User: The DUF4178 domain-containing protein from Alteromonadaceae presents a site where greasy side chains lie among acidic and basic ones. How can a 70-residue minibinder cover the nonpolar surface while accommodating those charges?

Target: MGFFSKLFGGDSSTQVSKISHPNQLKQGDVVNFCDSFALPELIRKQSYQVAKVNTYQFEHQVINEFVLQGGHHQQVFMSIESDDEEWLNLSIKLKRSQVGQLFDLEQFAEIFEEESQPELALQVEEPELNNWLAPVYFRQNYAQRGYFYDQDFRPNKPSLEEDDGSEPFDYFSLSNADESHSVEIEVWQDGDTDVLLSIHRPLTDIVDMYPGASRDQ

Starting binder: SRNPRRGDEESAYLRAWLRRDGDRYRLRVRVGDTAPPALQPYKGRDYVSSDLEELKPILRELVRIAFAAD

Folding the sequences together gives this model.
């Protein structure tokens, strides 16, 4: 009967994924969304791969944008909003013609009038956009200058000393009363106007994050 | 969020804002190169008036053309 050797307790150090927060996501990583009835069908219980990480620079903040690609053609844009708490901003781009289908274009035009108080009211129900839309929106931001970079600068931020790599734009936004839903408008200096539908969700709507195969490169 | 990916939905062709500019109002209009012919006469134009109600109809028409259904 020898002495019992304490060779090893189970080394139960958790072999967590290297991703414990969505702000750590990189190109190729996978994100799984929860089964919440508040989520659009496009998001609910779906898996997405991070196709790209972009950077938005505004006067006082830098925002990382995660371009999410599923098994379909529709891309979803995700960012992390940090005020008192952290929130997911999930967005899809509207087609140009959908803007006039969903909203009264006279109300929409008022968004671009600085001395207005636009109320943007949803005029039709669109089942394919369920949970993306609210009945009414109120303007929150008017023509805020931003700069878009098709590049991930983390943990750094853009220098702004060389602006030949950025795309300048003017940003407009409207939100419903509880700020759970937004309409975001990006007016590009040398290109287009993009209109997006956005929802603001808790970080816990992400149930799993997995590193992609090429992450070690 | 935006980066050029040809083959997706075409962006709206219109960049416009209407602001107070001193004792007057300014409607700035920029029209993209792929805009329909109906928008081309407005390309690169600033409209200035002391009467905001003269500029609002111009902005509404531009938005209607750029974002019309279909």
């Amino acid at each position: 009967m020898g002495f019992f050797s304490k060779l090893f307790g189970g080394d139960s150090s958790t072999q967590v994924s290297k991703i414990s927060h969505p702000n750590q996501l990189k190109q190729g990583d996978v994100v799984n969304f929860c089964d919440s009835f508040a989520l659009p069908e496009l998001i609910r219980k779906q898996s997405y791969q991070v196709a790209k990480v972009n950077t938005y620079q505004f006067e006082h903040q830098v925002i990382n944008e995660f371009v999410l690609q599923g098994g379909h053609h529709q891309q979803v844009f995700m960012s992390i909003e940090s005020d008192d708490e952290e929130w997911l901003n999930l967005s899809i781009k509207l087609k140009r013609s959908q803007v006039g289908q969903l909203f009264d274009l006279e109300q929409f035009a008022e968004i671009f009038e600085e001395e207005s108080q636009p109320e943007l009211a949803l005029q039709v129900e669109e089942p394919e956009l369920n949970n993306w839309l609210a009945p009414v929106y109120f303007r929150q931001n008017y023509a805020q200058r931003g700069y878009f970079y098709d590049q991930d600068f983390r943990p750094n931020k853009p220098s702004l000393e060389e602006d030949d790599g950025s795309e300048p734009f003017d940003y407009f936004s409207l939100s419903n009363a509880d700020e759970s839903h937004s309409v975001e408008i990006e007016v590009w200096q040398d290109g287009d106007t993009d209109v997006l539908l956005s929802i603001h969700r808790p970080l816990t709507d992400i149930v799993d994050m997995y590193p992609g195969a090429s992450r070690d490169q | 969020s935006r980066n050029p990916r040809r083959g997706d939905e075409e962006s709206a062709y219109l960049r416009a804002w209407l602001r107070r500019d001193g004792d007057r109002y300014r409607l700035r209009v920029r029209v993209g190169d792929t805009a329909p012919p109906a928008l081309q006469p407005y390309k690169g134009r600033d409209y200035v008036s002391s009467d905001l109600e003269e500029l609002k109809p111009i902005l509404r028409e531009l938005v209607r053309i750029a974002f019309a259904a279909d």

Reply: Comparing substitutions against the baseline, the best design so far, offers clues. Every structure and binding outcome here comes from computation, not experiment.

User: What does Y13K do to the binder?

Reply: It scores far above the start and becomes the baseline. In this loop, tyrosine lies against the target's R96 and hydrogen bonds to it, whereas lysine forms a salt bridge with the target's D192. Charge pairing probably suits the position better, though new contacts elsewhere, including a salt bridge from binder E10 to target K93, may contribute.

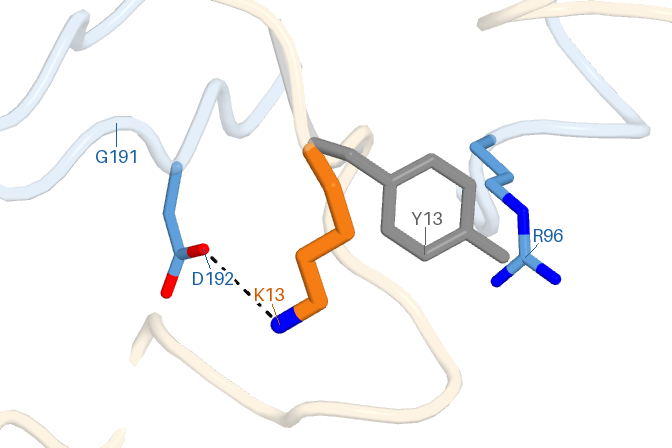
Y13K with the old side chain in gray, the new one in orange, and target R96, G191 and D192 in blue. Dashes in these pictures mark polar contacts in a single prediction; the text counts only contacts that most of the models share.

User: How about N3Y/S11W?

Reply: The pair scores below the baseline and is dropped. In the binder's opening loop, N3 rests against target F148 and W188, while S11 touches target D192 and hydrogen bonds to D194. Both aromatic replacements only graze the target. They may be too bulky, but neither can be blamed individually.

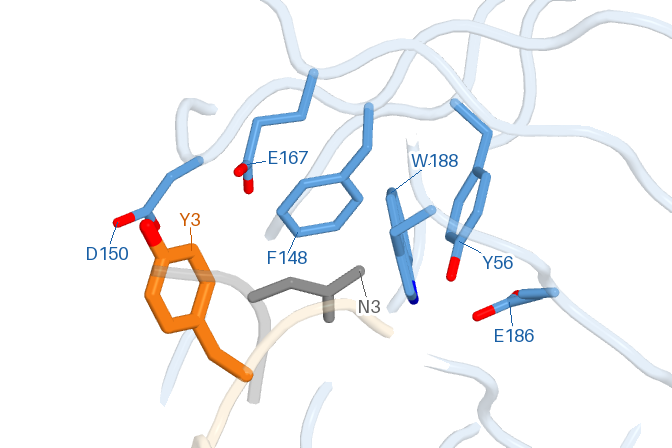
N3Y near target Y56, F148, D150, E167, E186 and W188.

User: And A69P?

Reply: This design scores above the baseline, so A69P joins Y13K. Alanine in the binder's tail only brushes target S97 and Q101, while proline settles against Q101. Its ring plausibly adds contact surface and steadies the tail.

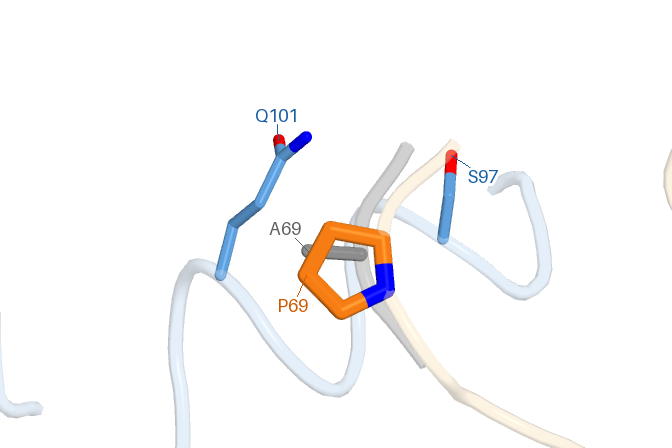
A69P beside target S97 and Q101.

User: What happens with G7Q?

Reply: It scores about level, and glycine stays. Either loop residue only skims target K93, so the added amide appears to find no partner.

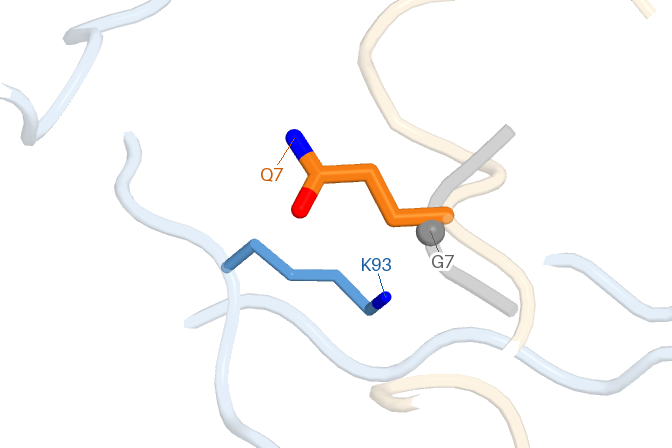
G7Q beside target K93.

User: What about R6W?

Reply: The result is roughly a tie, leaving the baseline unchanged. Arginine in this loop hardly reaches target K93, whereas tryptophan lies against both K93 and F77. However, binder E10 and S11 lose their polar bonds to K93, which may cancel the gain.

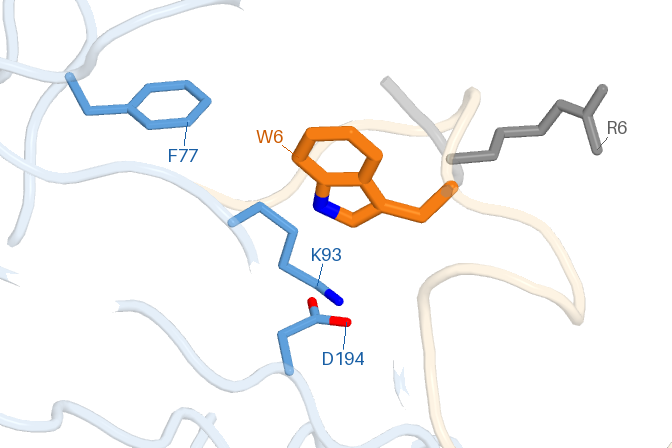
R6W near target F77, K93 and D194.

User: How does K13Y fare?

Reply: It scores far below the baseline, so lysine stays. Restoring tyrosine trades the salt bridge with target D192 for contact with target R96. The reversal supports the inference that a positive charge belongs here.

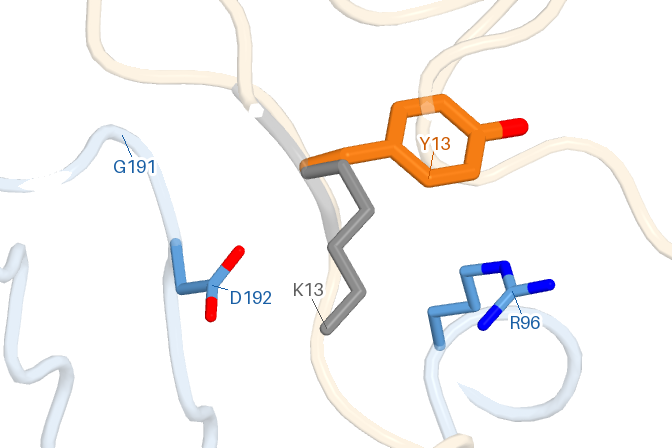
K13Y with target R96, G191 and D192.

User: What comes of L14F/A66L?

Reply: Together they score below the baseline and are set aside. In the binder's first strand, F14 keeps leucine's backbone hydrogen bonds to target G191 and T193 and adds packing against F112 and T193. Position 66, in its second helix, remains at the fringe of target R96. Binder A12 and R15 lose contacts, perhaps through crowding, but the substitutions' effects cannot be separated.

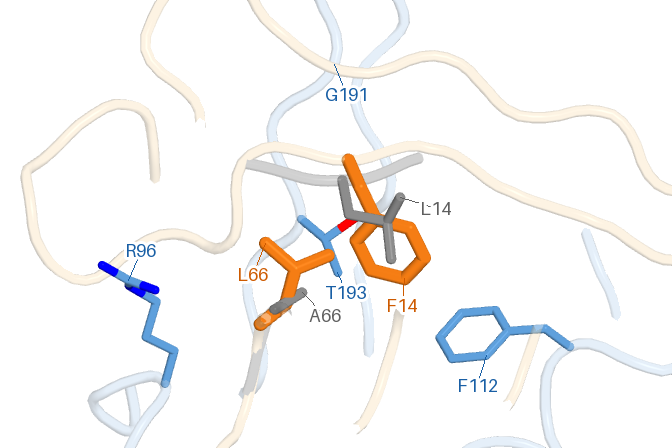
L14F/A66L with target R96, F112, G191 and T193.

User: And L14P?

Reply: Proline scores far below the baseline, and leucine remains. The backbone hydrogen bonds to target G191 and T193 both disappear. Proline lacks an amide hydrogen and restricts backbone shape, so it probably disrupts this strand's pairing with the target.

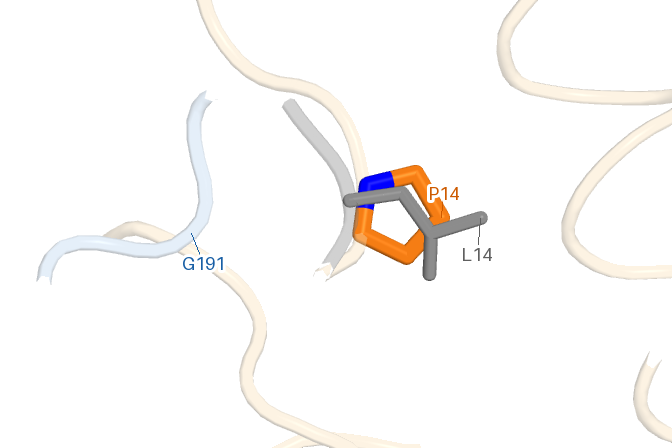
L14P beside target G191.

User: What does R2Y do?

Reply: It scores about even and is not adopted. Near the binder's N-terminus, arginine contacts target Y56 and E186 and forms a salt bridge with E184, while tyrosine merely grazes target Q75. The contacts do not explain why that loss costs so little.

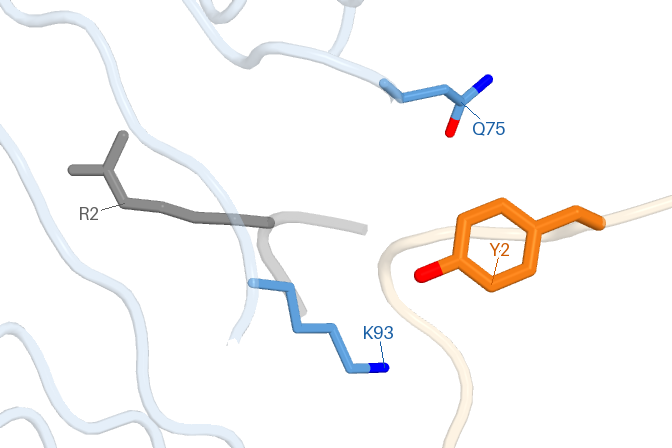
R2Y, with the old binder laid onto the new pose, near target Q75 and K93.

User: How does A68Q compare?

Reply: It is on a par with the baseline, which keeps alanine. Both tail residues make only glancing contact with target S97 and L105, suggesting that extra length has little to engage.

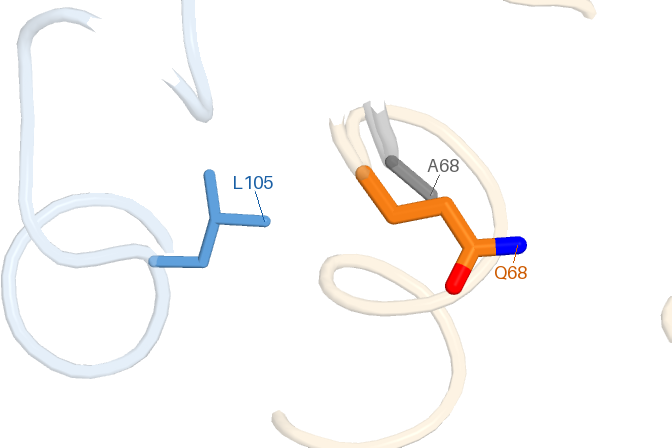
A68Q beside target L105.

User: What about F67H?

Reply: The design scores far below the baseline and is discarded. From the binder's second helix, phenylalanine nestles among target R96, V99, L105, F108, T193 and V195. Histidine retains V99, L105 and F108 and hydrogen bonds to the R96 backbone, but loses T193 and V195. A smaller, more polar ring seems poorly suited to this largely hydrophobic pocket.

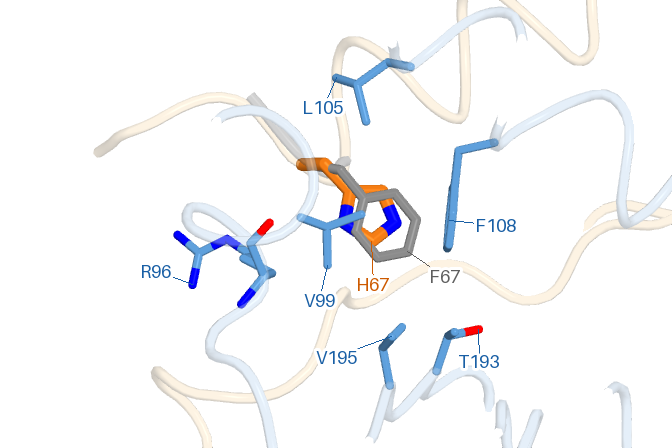
F67H among target R96, V99, L105, F108, T193 and V195.

User: And L59N, on the same helix?

Reply: It scores below the baseline, so leucine is kept. Leucine lies across target A109, F112 and E113. Asparagine instead hydrogen bonds to E113 and the A109 backbone. Those bonds probably fail to repay the lost nonpolar contact and the cost of taking an amide out of water.

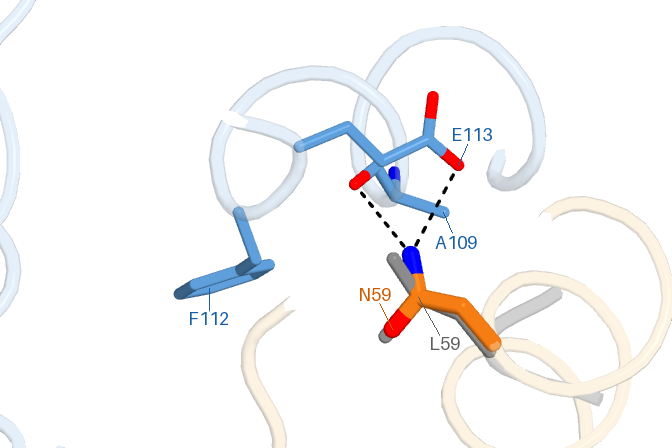
L59N with target A109, F112 and E113.

User: How does F67Q do?

Reply: Glutamine scores far below the baseline's phenylalanine, which stays. It touches target V99, L105 and F108 but gives up packing against R96, T193 and V195. As with histidine, the likely problem is a polar group that fills the pocket incompletely.

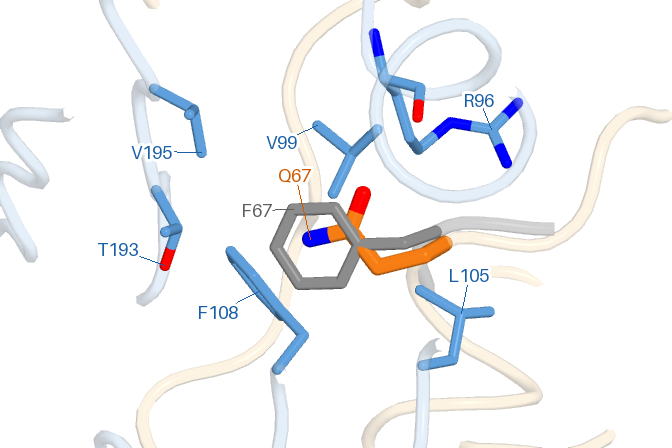
F67Q among target R96, V99, L105, F108, T193 and V195.

User: What follows from E9D/E10D?

Reply: The pair scores about level and is not carried forward. Both loop positions keep their backbone hydrogen bonds to target R96. D10 still touches target K95 and lies against K93, but lacks glutamate's salt bridge to K93, which suggests that bridge is dispensable.

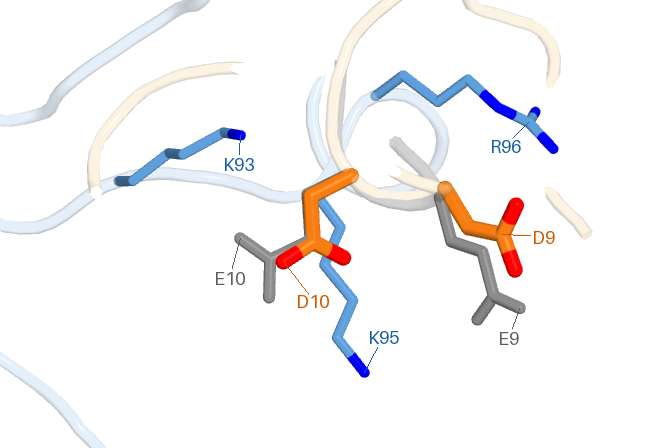
E9D/E10D with target K93, K95 and R96.

User: What about K56S?

Reply: There is no clear change, and lysine stays. In the binder's second helix, lysine leans against target E113, while serine hydrogen bonds to it. Either arrangement seems acceptable.

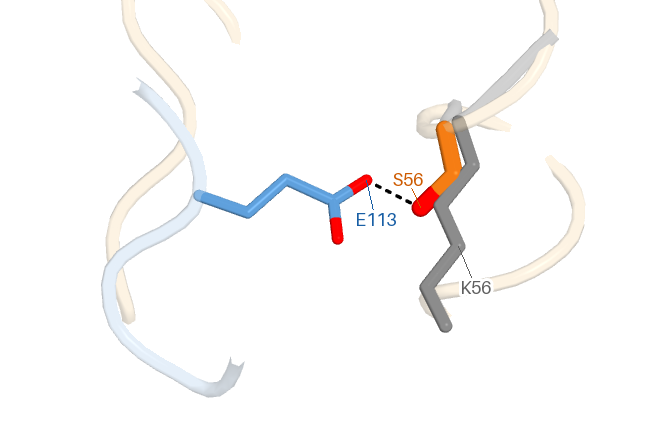
K56S beside target E113.

User: How does E10W/W17I fare?

Reply: It scores above the baseline, and both substitutions join Y13K/A69P. In the loop, W10 trades the salt bridge to target K93 for contact along K93, L94 and K95, keeping the backbone bond to R96. In the first strand, W17 only skims the target, whereas I17 fits against its D170 and F172. The new indole may cover the lysines' hydrocarbon stems, and branched isoleucine generally suits a strand, but neither can be credited alone.

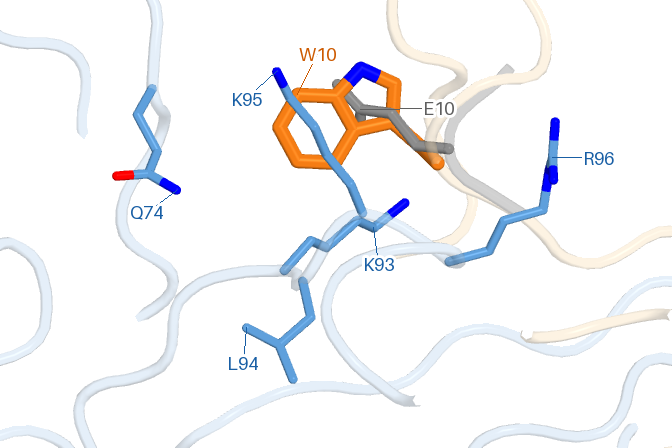
E10W with target Q74, K93, L94, K95 and R96.

User: And R15A/I17V?

Reply: This design roughly matches the baseline and is not adopted. Alanine keeps contact with target G191 but loses arginine's packing against V187 and Q189 and its salt bridge to D170. Valine retains target F172 but not D170. Removing a positive charge near target R145 may compensate, as may new backbone bonds from binder L14 and G32.

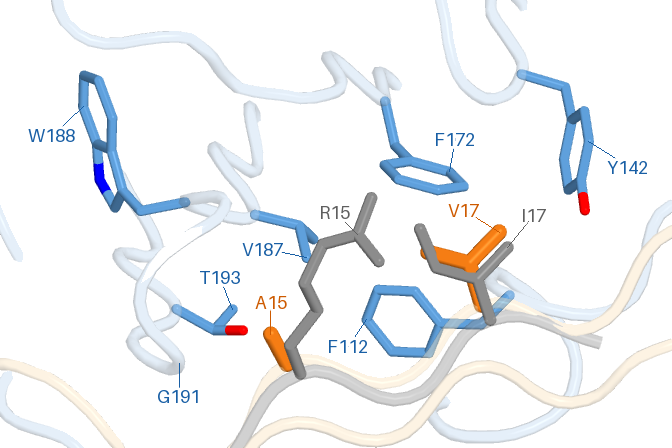
R15A/I17V with target F112, Y142, F172, V187, W188, G191 and T193.

User: What does S1D/N3P do?

Reply: It scores about the same, so the baseline holds. Binder S1 hydrogen bonds to target Y56, E65 and K93 and touches F77, while binder N3 grazes K93. Neither replacement holds a steady contact. Binder R5 takes up Y56 and E65 instead, suggesting an N-terminus that rearranges readily.

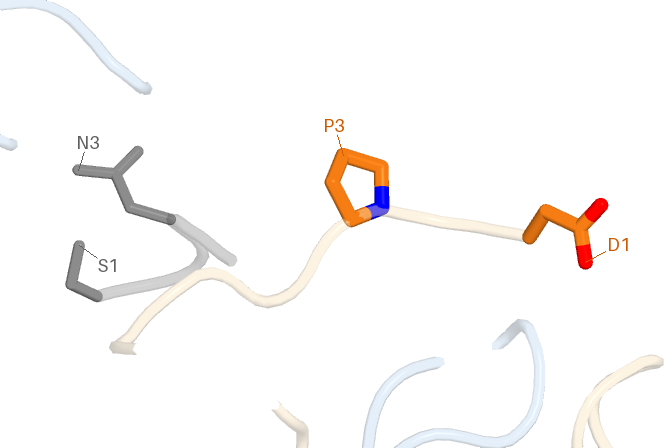
S1D/N3P, with the old binder laid onto the new pose and no target residue close enough to draw.

User: Which design comes out best overall?

Reply: The one carrying E10W/Y13K/W17I/A69P, which scores far above the start and has a confidently predicted interface.

Its sequence: SRNPRRGDEWSAKLRAILRRDGDRYRLRVRVGDTAPPALQPYKGRDYVSSDLEELKPILRELVRIAFAPD

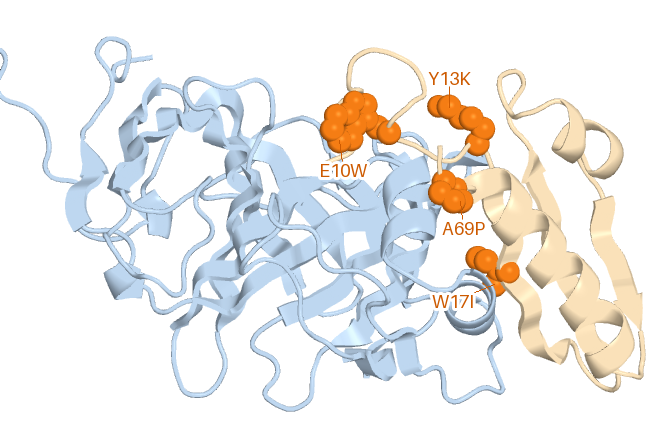
The whole complex, with the target pale blue, the binder pale orange, and the E10W/Y13K/W17I/A69P side chains as orange spheres.

User: So what does this target want from a binder?

Reply: The predictions favor a hydrophobic face on the binder's second helix, with phenylalanine at 67 in the pocket around target V99, L105 and F108, and leucine at 59 against target A109 and F112. They also favor lysine at 13 opposite target D192, and a residue at 14 that preserves backbone bonds to target G191 and T193. Proline suits binder position 69, and tryptophan at 10 with isoleucine at 17 is favored as a pair.

Predicted binding suffers most with a polar residue at 67, proline at 14 or tyrosine at 13. L59N and the bulky pairs N3Y/S11W and L14F/A66L are also disfavored. Most other substitutions tried near the binder's N-terminus, along with those at 56 and 68, make little computed difference.